A binder for this site on the serotype 2 fimbrial subunit of Bordetella pertussis had two chemical demands to meet at once: pairing with the backbone hydrogen-bonding groups along the target's strands, and covering the hydrophobic side chains between them. The starting minibinder, 94 residues long, laid an extended segment along those strands and rested helices beside it. All structures and binding effects here were computed, and confirming them would take experiments.

Target sequence: DDGTIVITGTITDTTCVIEDPSGPNHTKVVQLPKISKNALKANGDQAGRTPFIIKLKDCPSSLGNGVKAYFEPGPTTDYSTGDLRAYKMVYATNPQTQLSNITAATEAQGVQVRISNLNDSKITMGANEATQQAAGFDPEVQTGGTSRTVTMRYLASYVKKNGDVEASAITTYVGFSVVYP

Starting binder: NKRFKGRNVFVFTHGEIVEDENPDIVDALEKVFKAITKFLMKGQYSEKDFLKSKEMQEVIEEWAKKGNKKVLKFFKSKEFLKIMDQRFKEFNEQ

Each step was made on, and compared with, the best design up to that point, called the parent sequence.

Step 1 swapped F to A at position 91, in the binder's fifth helix, and predicted affinity increased. The ring had rested against target P51, I53 and R153. Alanine kept the P51 contact, while its backbone and binder N92 both gained hydrogen bonds to R153. Removing bulk probably let these polar groups approach the arginine. A91 was carried forward.

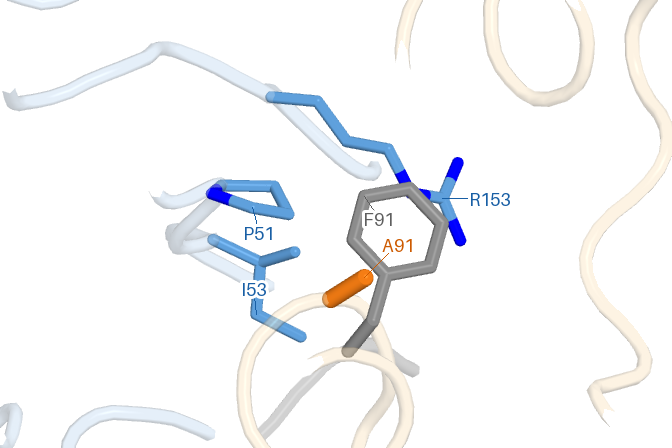
F to A at position 91, with the old side chain gray, the new one orange, and target P51, I53 and R153 blue. Here and below, any dashes link polar atoms that lie close in one sampled model; the text follows the consensus of the predictions, so the two can differ.

Step 2 combined K to T at position 5, E to L at position 21 and F to N at position 33. The modelled interaction got much weaker. In the first helix, F33 had covered target P33 and G48, whereas asparagine only grazed G48 and R49. Loop position 21 lost target S36, and position 5 had no stable partner either way. Losing a ring against proline was a plausible cost, though not separable from the others.

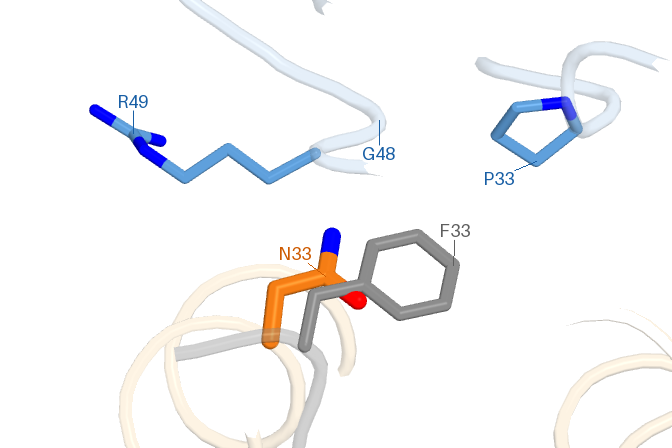
F to N at position 33, beside target P33, G48 and R49.

Step 3, K to V at position 5 with E to T at position 19, left predicted affinity about the same. Position 5 still made no lasting contact. Threonine stayed against target K37 but gave up the salt bridge and the A167 contact, suggesting that this loop's charge pair was dispensable. The parent sequence stayed.

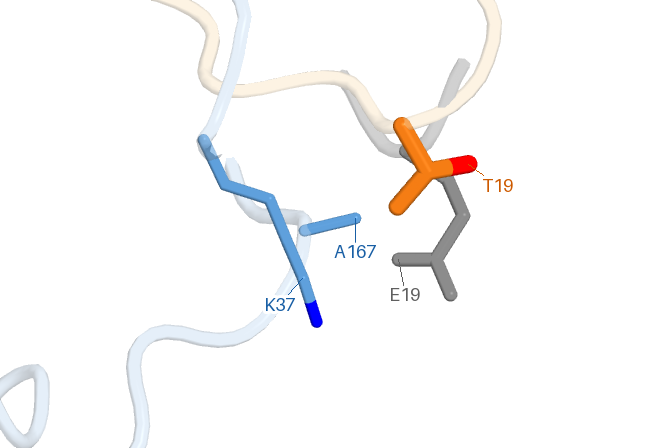
E to T at position 19, near target K37 and A167.

Step 4 changed V to W at position 11, F to S at position 12 and H to T at position 14, and predicted affinity was higher. The binder's first strand slipped by one residue. V11 had paired with the backbone of target K28 and V30; W11 instead paired with V174 and reached into a hydrophobic groove including F52, I115, A156 and F176. Binder S12 left that groove and took over the K28 and V30 pairing, while T14, just past the strand, traded target I170 for V30 and L32. Tryptophan apparently made up for the lost phenylalanine. All three swaps were kept.

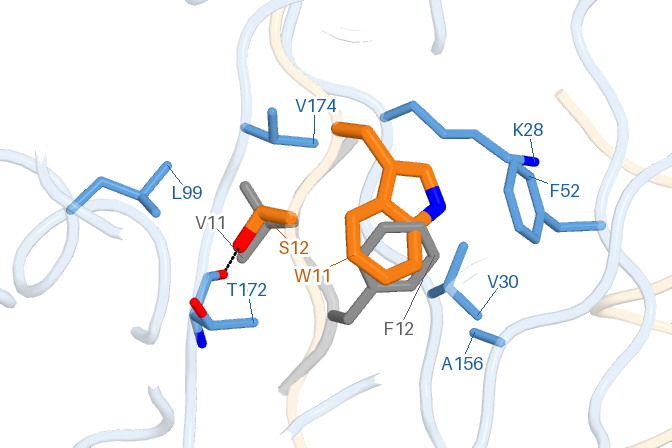
V to W at position 11 and F to S at position 12 near target V30, F52 and V174, with the old binder laid onto the new pose.

Step 5 brought T to Y at position 13, T to F at position 14 and T to I at position 37. Predicted affinity decreased. Y13 reached target F52, I115 and A156 but lost threonine's hydrogen bond to the V30 backbone. F14 added target T171, and helical I37 added P51. Binder W11 lost target L84, a possible sign of crowding, but the extra packing did not clearly explain the decline.

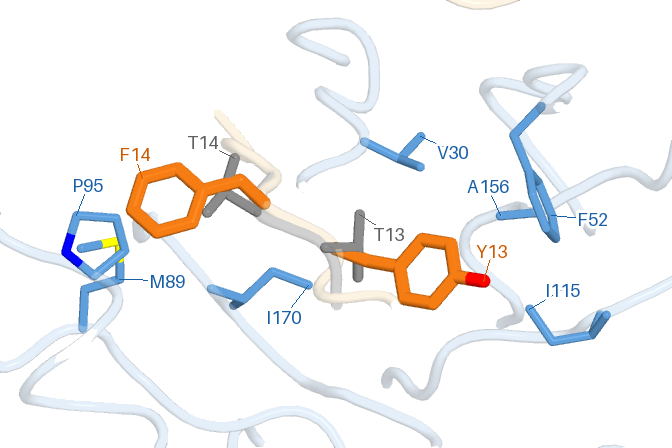
T to Y at position 13 and T to F at position 14, among target V30, F52, M89 and P95.

With T to I at position 14, G to W at position 15 and E to Y at position 16, step 6 gave a far lower predicted affinity. The pose moved around the binder's second strand: backbone pairing with target I170 passed from position 15 to 14, and pairing with I35 from 16 to 15. Y16 left target K34 for a patch including V111 and Y158. The larger side chains seemed to fit only by displacing the strand.

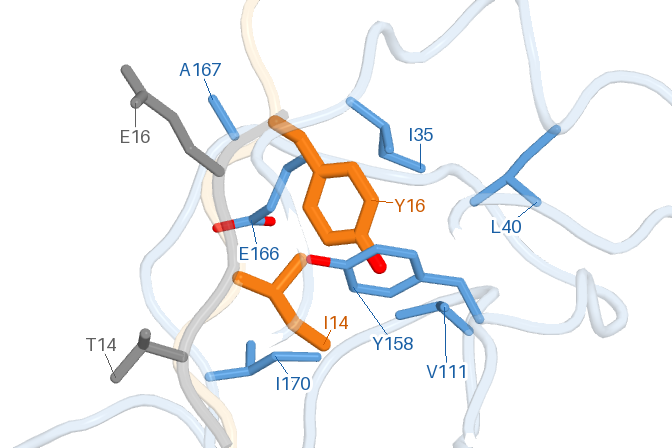
E to Y at position 16 and T to I at position 14 near target I35, Y158 and I170, with the old binder overlaid on the new pose.

Step 7 tried F to L at position 10, T to Y at position 13 and E to S at position 16, and the modelled interaction got weaker. L10 kept its backbone bonds but moved from target G175 to T27 and Y173. S16 preserved glutamate's contacts. Y13 again entered the groove and lost the bond to target V30. Both Y13 variants thus fell short, though neither isolated that swap.

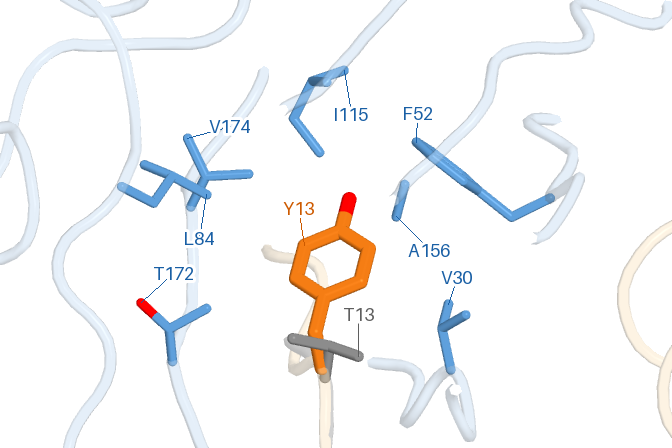
T to Y at position 13, among target V30, F52, L84 and I115.

In step 8, E to M at position 16 came with I to Y at position 36, and predicted affinity decreased sharply. E16 had touched target K34 and bonded through its backbone to I35 and Y158, while helical I36 only brushed target P51. The variant could not be placed reliably, so no new contacts were available to explain the loss.

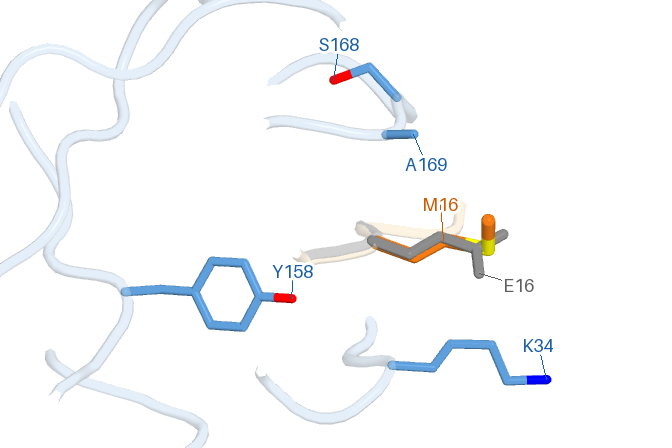
E to M at position 16, with target K34, Y158, S168 and A169.

Step 9 swapped R to F at position 7, G to A at position 15 and Q to E at position 94. Predicted affinity was much lower. In a shifted pose, F7 paired with target H26 and K28, where arginine had simply leaned on H26. A15 lost glycine's pairing with target I170 and took up I35. At the binder's tail, E94 put a negative charge near target E19, so both repulsion and strand displacement may have contributed.

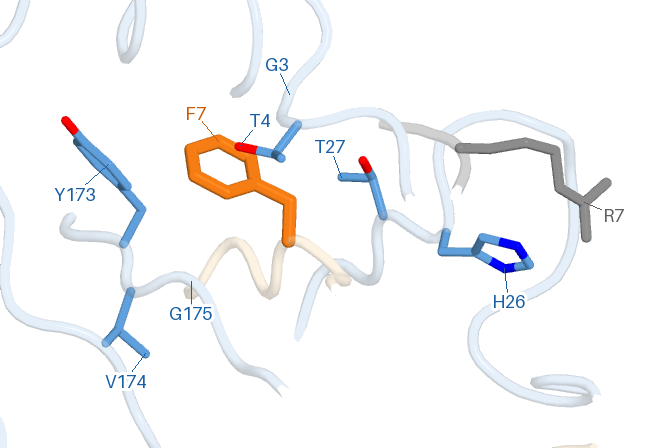
R to F at position 7 near target G3, T4, H26 and Y173, with the old binder superimposed on the new pose.

Step 10 made R to I at position 3, W to V at position 11 and E to N at position 90, giving a weaker modelled interaction. Valine retained target F52, F176 and the V174 backbone bond, but no longer reached I115 or A156. Position 3 lost its salt bridge to target E129, and helical position 90 lost packing against V30 and Q31. An underfilled groove was one likely cause.

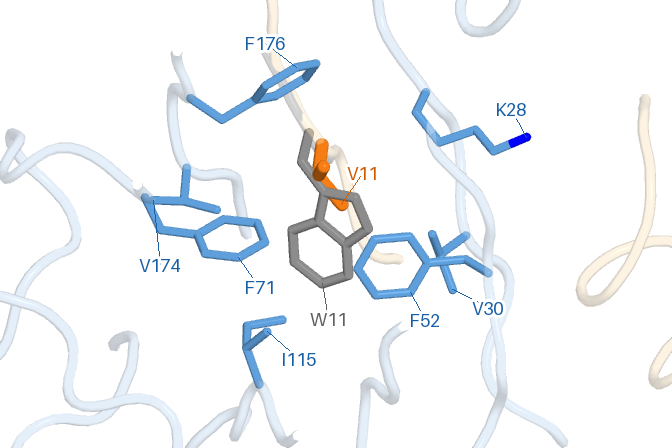
W to V at position 11, among target F52, I115, V174 and F176.

Step 11 repeated W to V at position 11, now with R to L at position 3 and T to Q at position 14. Again, predicted affinity was lower. L3 exchanged the salt bridge for contacts with target T15 and Y180, and Q14 kept threonine's backbone pairing. V11 showed the same reduced reach, supporting the inference that this strand alignment needed a large residue there.

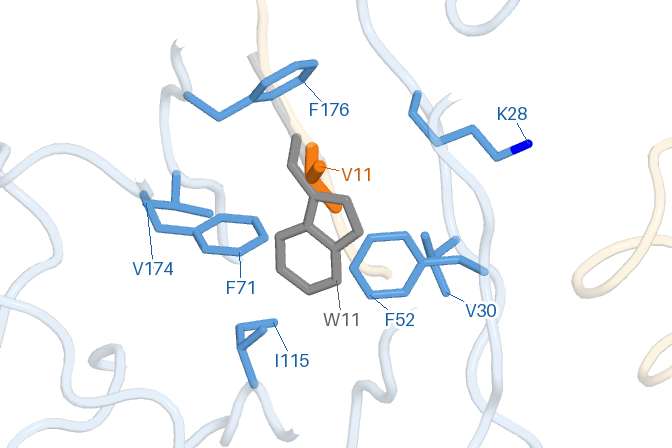
W to V at position 11, beside target K28, V30, F52 and F176.

After F to Q at position 10 and E to L at position 16 in step 12, predicted affinity decreased. Glutamine kept the backbone bond to target K28 but lost the one to H26, along with the ring's contact on G175. L16 retained glutamate's partners and added target A169. Position 10 looked the likelier culprit, although the lost charge at 16 could also have mattered.

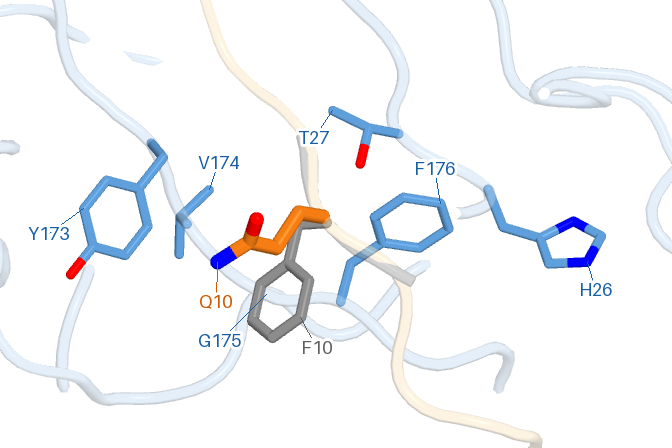
F to Q at position 10, near target H26, T27 and G175.

Step 13 tested F to I at position 10 alone, and the modelled interaction got weaker. Isoleucine touched target T27, Q96 and Y173 but lost G175 and the backbone bond to K28. Leucine and glutamine had also lost G175, so in this alignment a flat ring may have been the best cover for that target glycine.

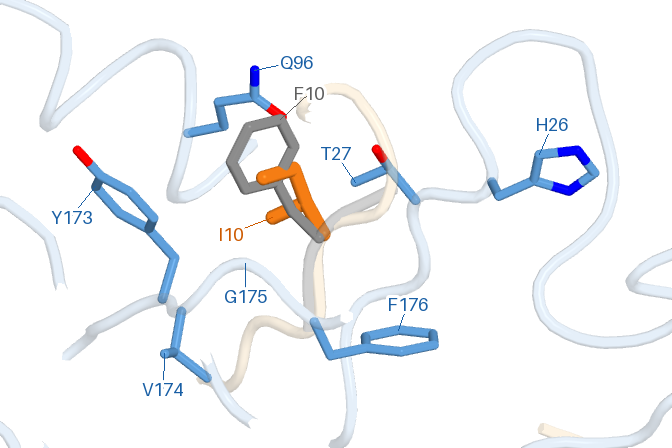
F to I at position 10, with target T27, Q96, Y173 and G175.

Step 14 combined V to L at position 9, T to W at position 14 and E to F at position 19. Predicted affinity came out far lower. L9 moved its backbone pairing from target F176 to G175, W14 added target Q31 and T93, and F19 lost the salt bridge to target K37. That bridge had seemed expendable in step 3, which pointed tentatively to the added bulk.

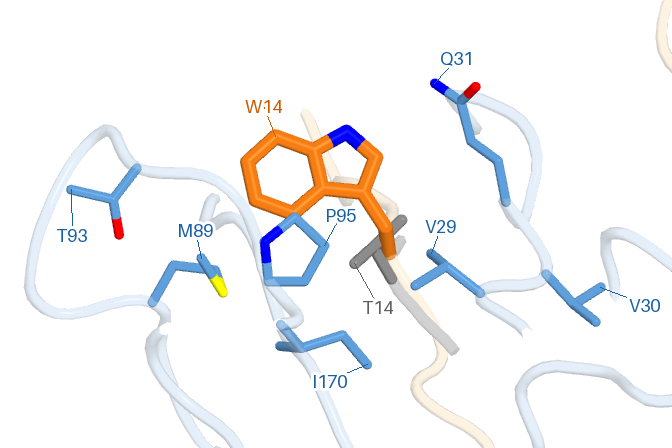
T to W at position 14, near target Q31, M89, T93 and P95.

Step 15 was a single swap, G to V at position 15, and predicted affinity decreased. Valine lay against target L32, P33 and K34, but the backbone bond to I170 disappeared and the pose changed. Tryptophan and alanine here had also lost that bond, suggesting that only glycine let the strand sit closely enough.

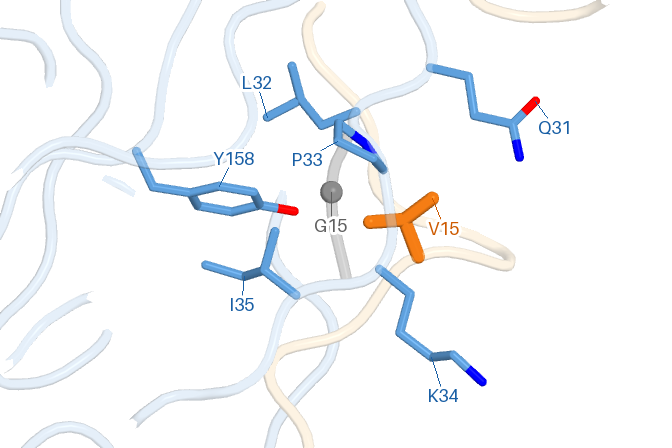
G to V at position 15 beside target L32, P33 and K34, with the old binder laid over the new pose.

Step 16 introduced S to F at position 12 and V to F at position 26, and the modelled interaction got stronger. The first strand returned to its original alignment. F12 left serine's pairing with target K28 and V30, paired with T172 and filled the pocket lined by L32, F52, I115 and A156. Binder F10 also entered the groove, while W11 moved out toward target P95 and L99. In the first helix, F26 covered target K34, I35 and S36, where valine had touched A39. Either swap could have helped, and both joined the parent sequence.

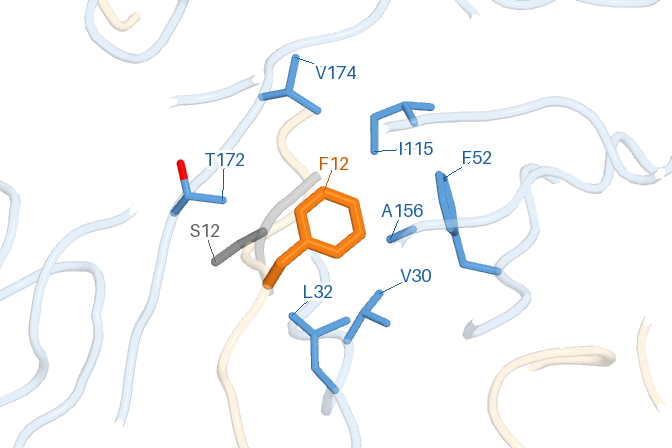
S to F at position 12, among target L32, F52, I115 and A156.

Step 17 applied F to I at position 10, W to V at position 11 and T to H at position 14. Predicted affinity increased. I10 kept target F52, I54 and F176, while V11 held its backbone pairing with a smaller footprint on target T27 and L99. H14 stayed paired with target I170 but turned from Y158 to Q31 and M89. The contacts did not single out a cause. The first two swaps had appeared in losing variants, but those positions now faced different surroundings, and with F12 in the pocket tryptophan was presumably unnecessary. All three were kept.

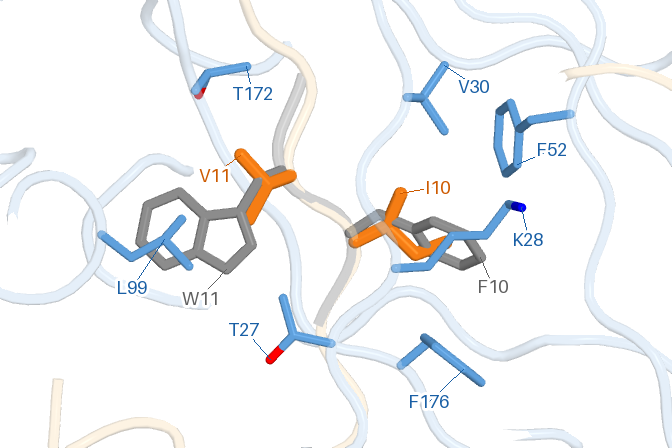
F to I at position 10 and W to V at position 11, near target T27, F52, L99 and F176.

Step 18 changed N to F at position 8 and T to F at position 13, with predicted affinity essentially unchanged. F8 spread over target I18, D20 and H26 but lost its backbone bond to F176. F13 entered the F52 pocket of the target and gave up pairing with V30 and L32, while binder I10 lost target F52. Gains and losses seemingly cancelled, and neither swap was retained.

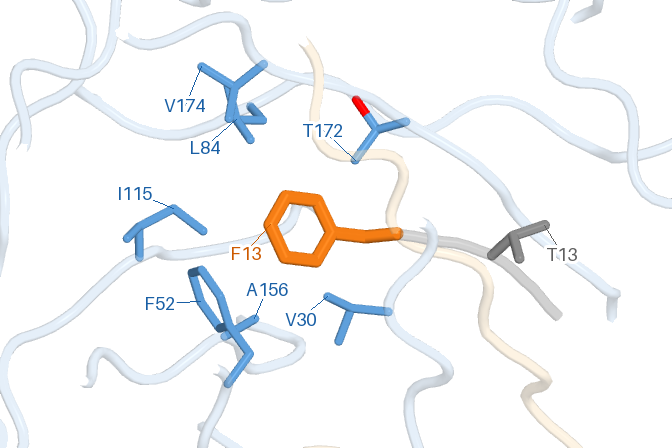
T to F at position 13, among target V30, F52, I115 and V174.

The best design overall came from step 17, with a predicted affinity far higher than the start. Its net swaps were F to I at position 10, V to F at position 26 and F to A at position 91.

Final binder: NKRFKGRNVIVFTHGEIVEDENPDIFDALEKVFKAITKFLMKGQYSEKDFLKSKEMQEVIEEWAKKGNKKVLKFFKSKEFLKIMDQRFKEANEQ

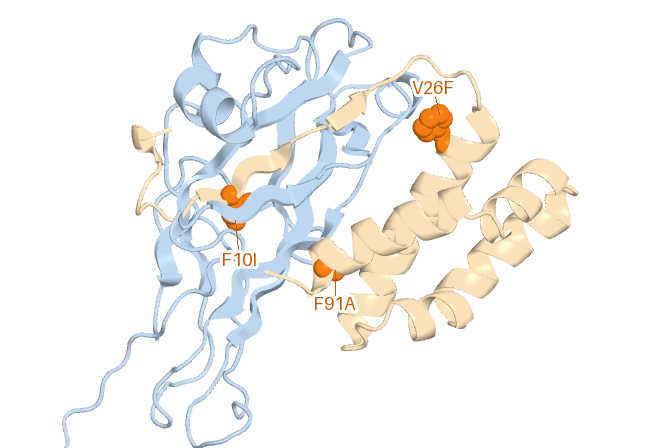
The final complex, with the target pale blue, the binder pale orange and side chains that differ from the start as orange spheres.

The predictions favored a binder whose positions 8 to 18 paired backbone to backbone with the target, with one large aromatic in the groove around target F52, I115 and A156. In the best design that was F12, supported by branched hydrophobic I10 and I17, compact V9 and V11, and polar T13 and H14. Glycine suited position 15, and no variant replacing E16 did as well as its parent sequence. On the helices, the favored design placed F26 against target K34 to S36, F33 against target P33, and a small residue at 91 beside target R153.

The predictions disfavored a side chain at position 15 and combinations that shrank the groove's aromatic without a replacement, loaded positions 13 to 16 with bulk, or put an acid near target E19. Above all, the preferred side chain appeared to depend on strand alignment, since a slip of one residue changed which positions faced the groove.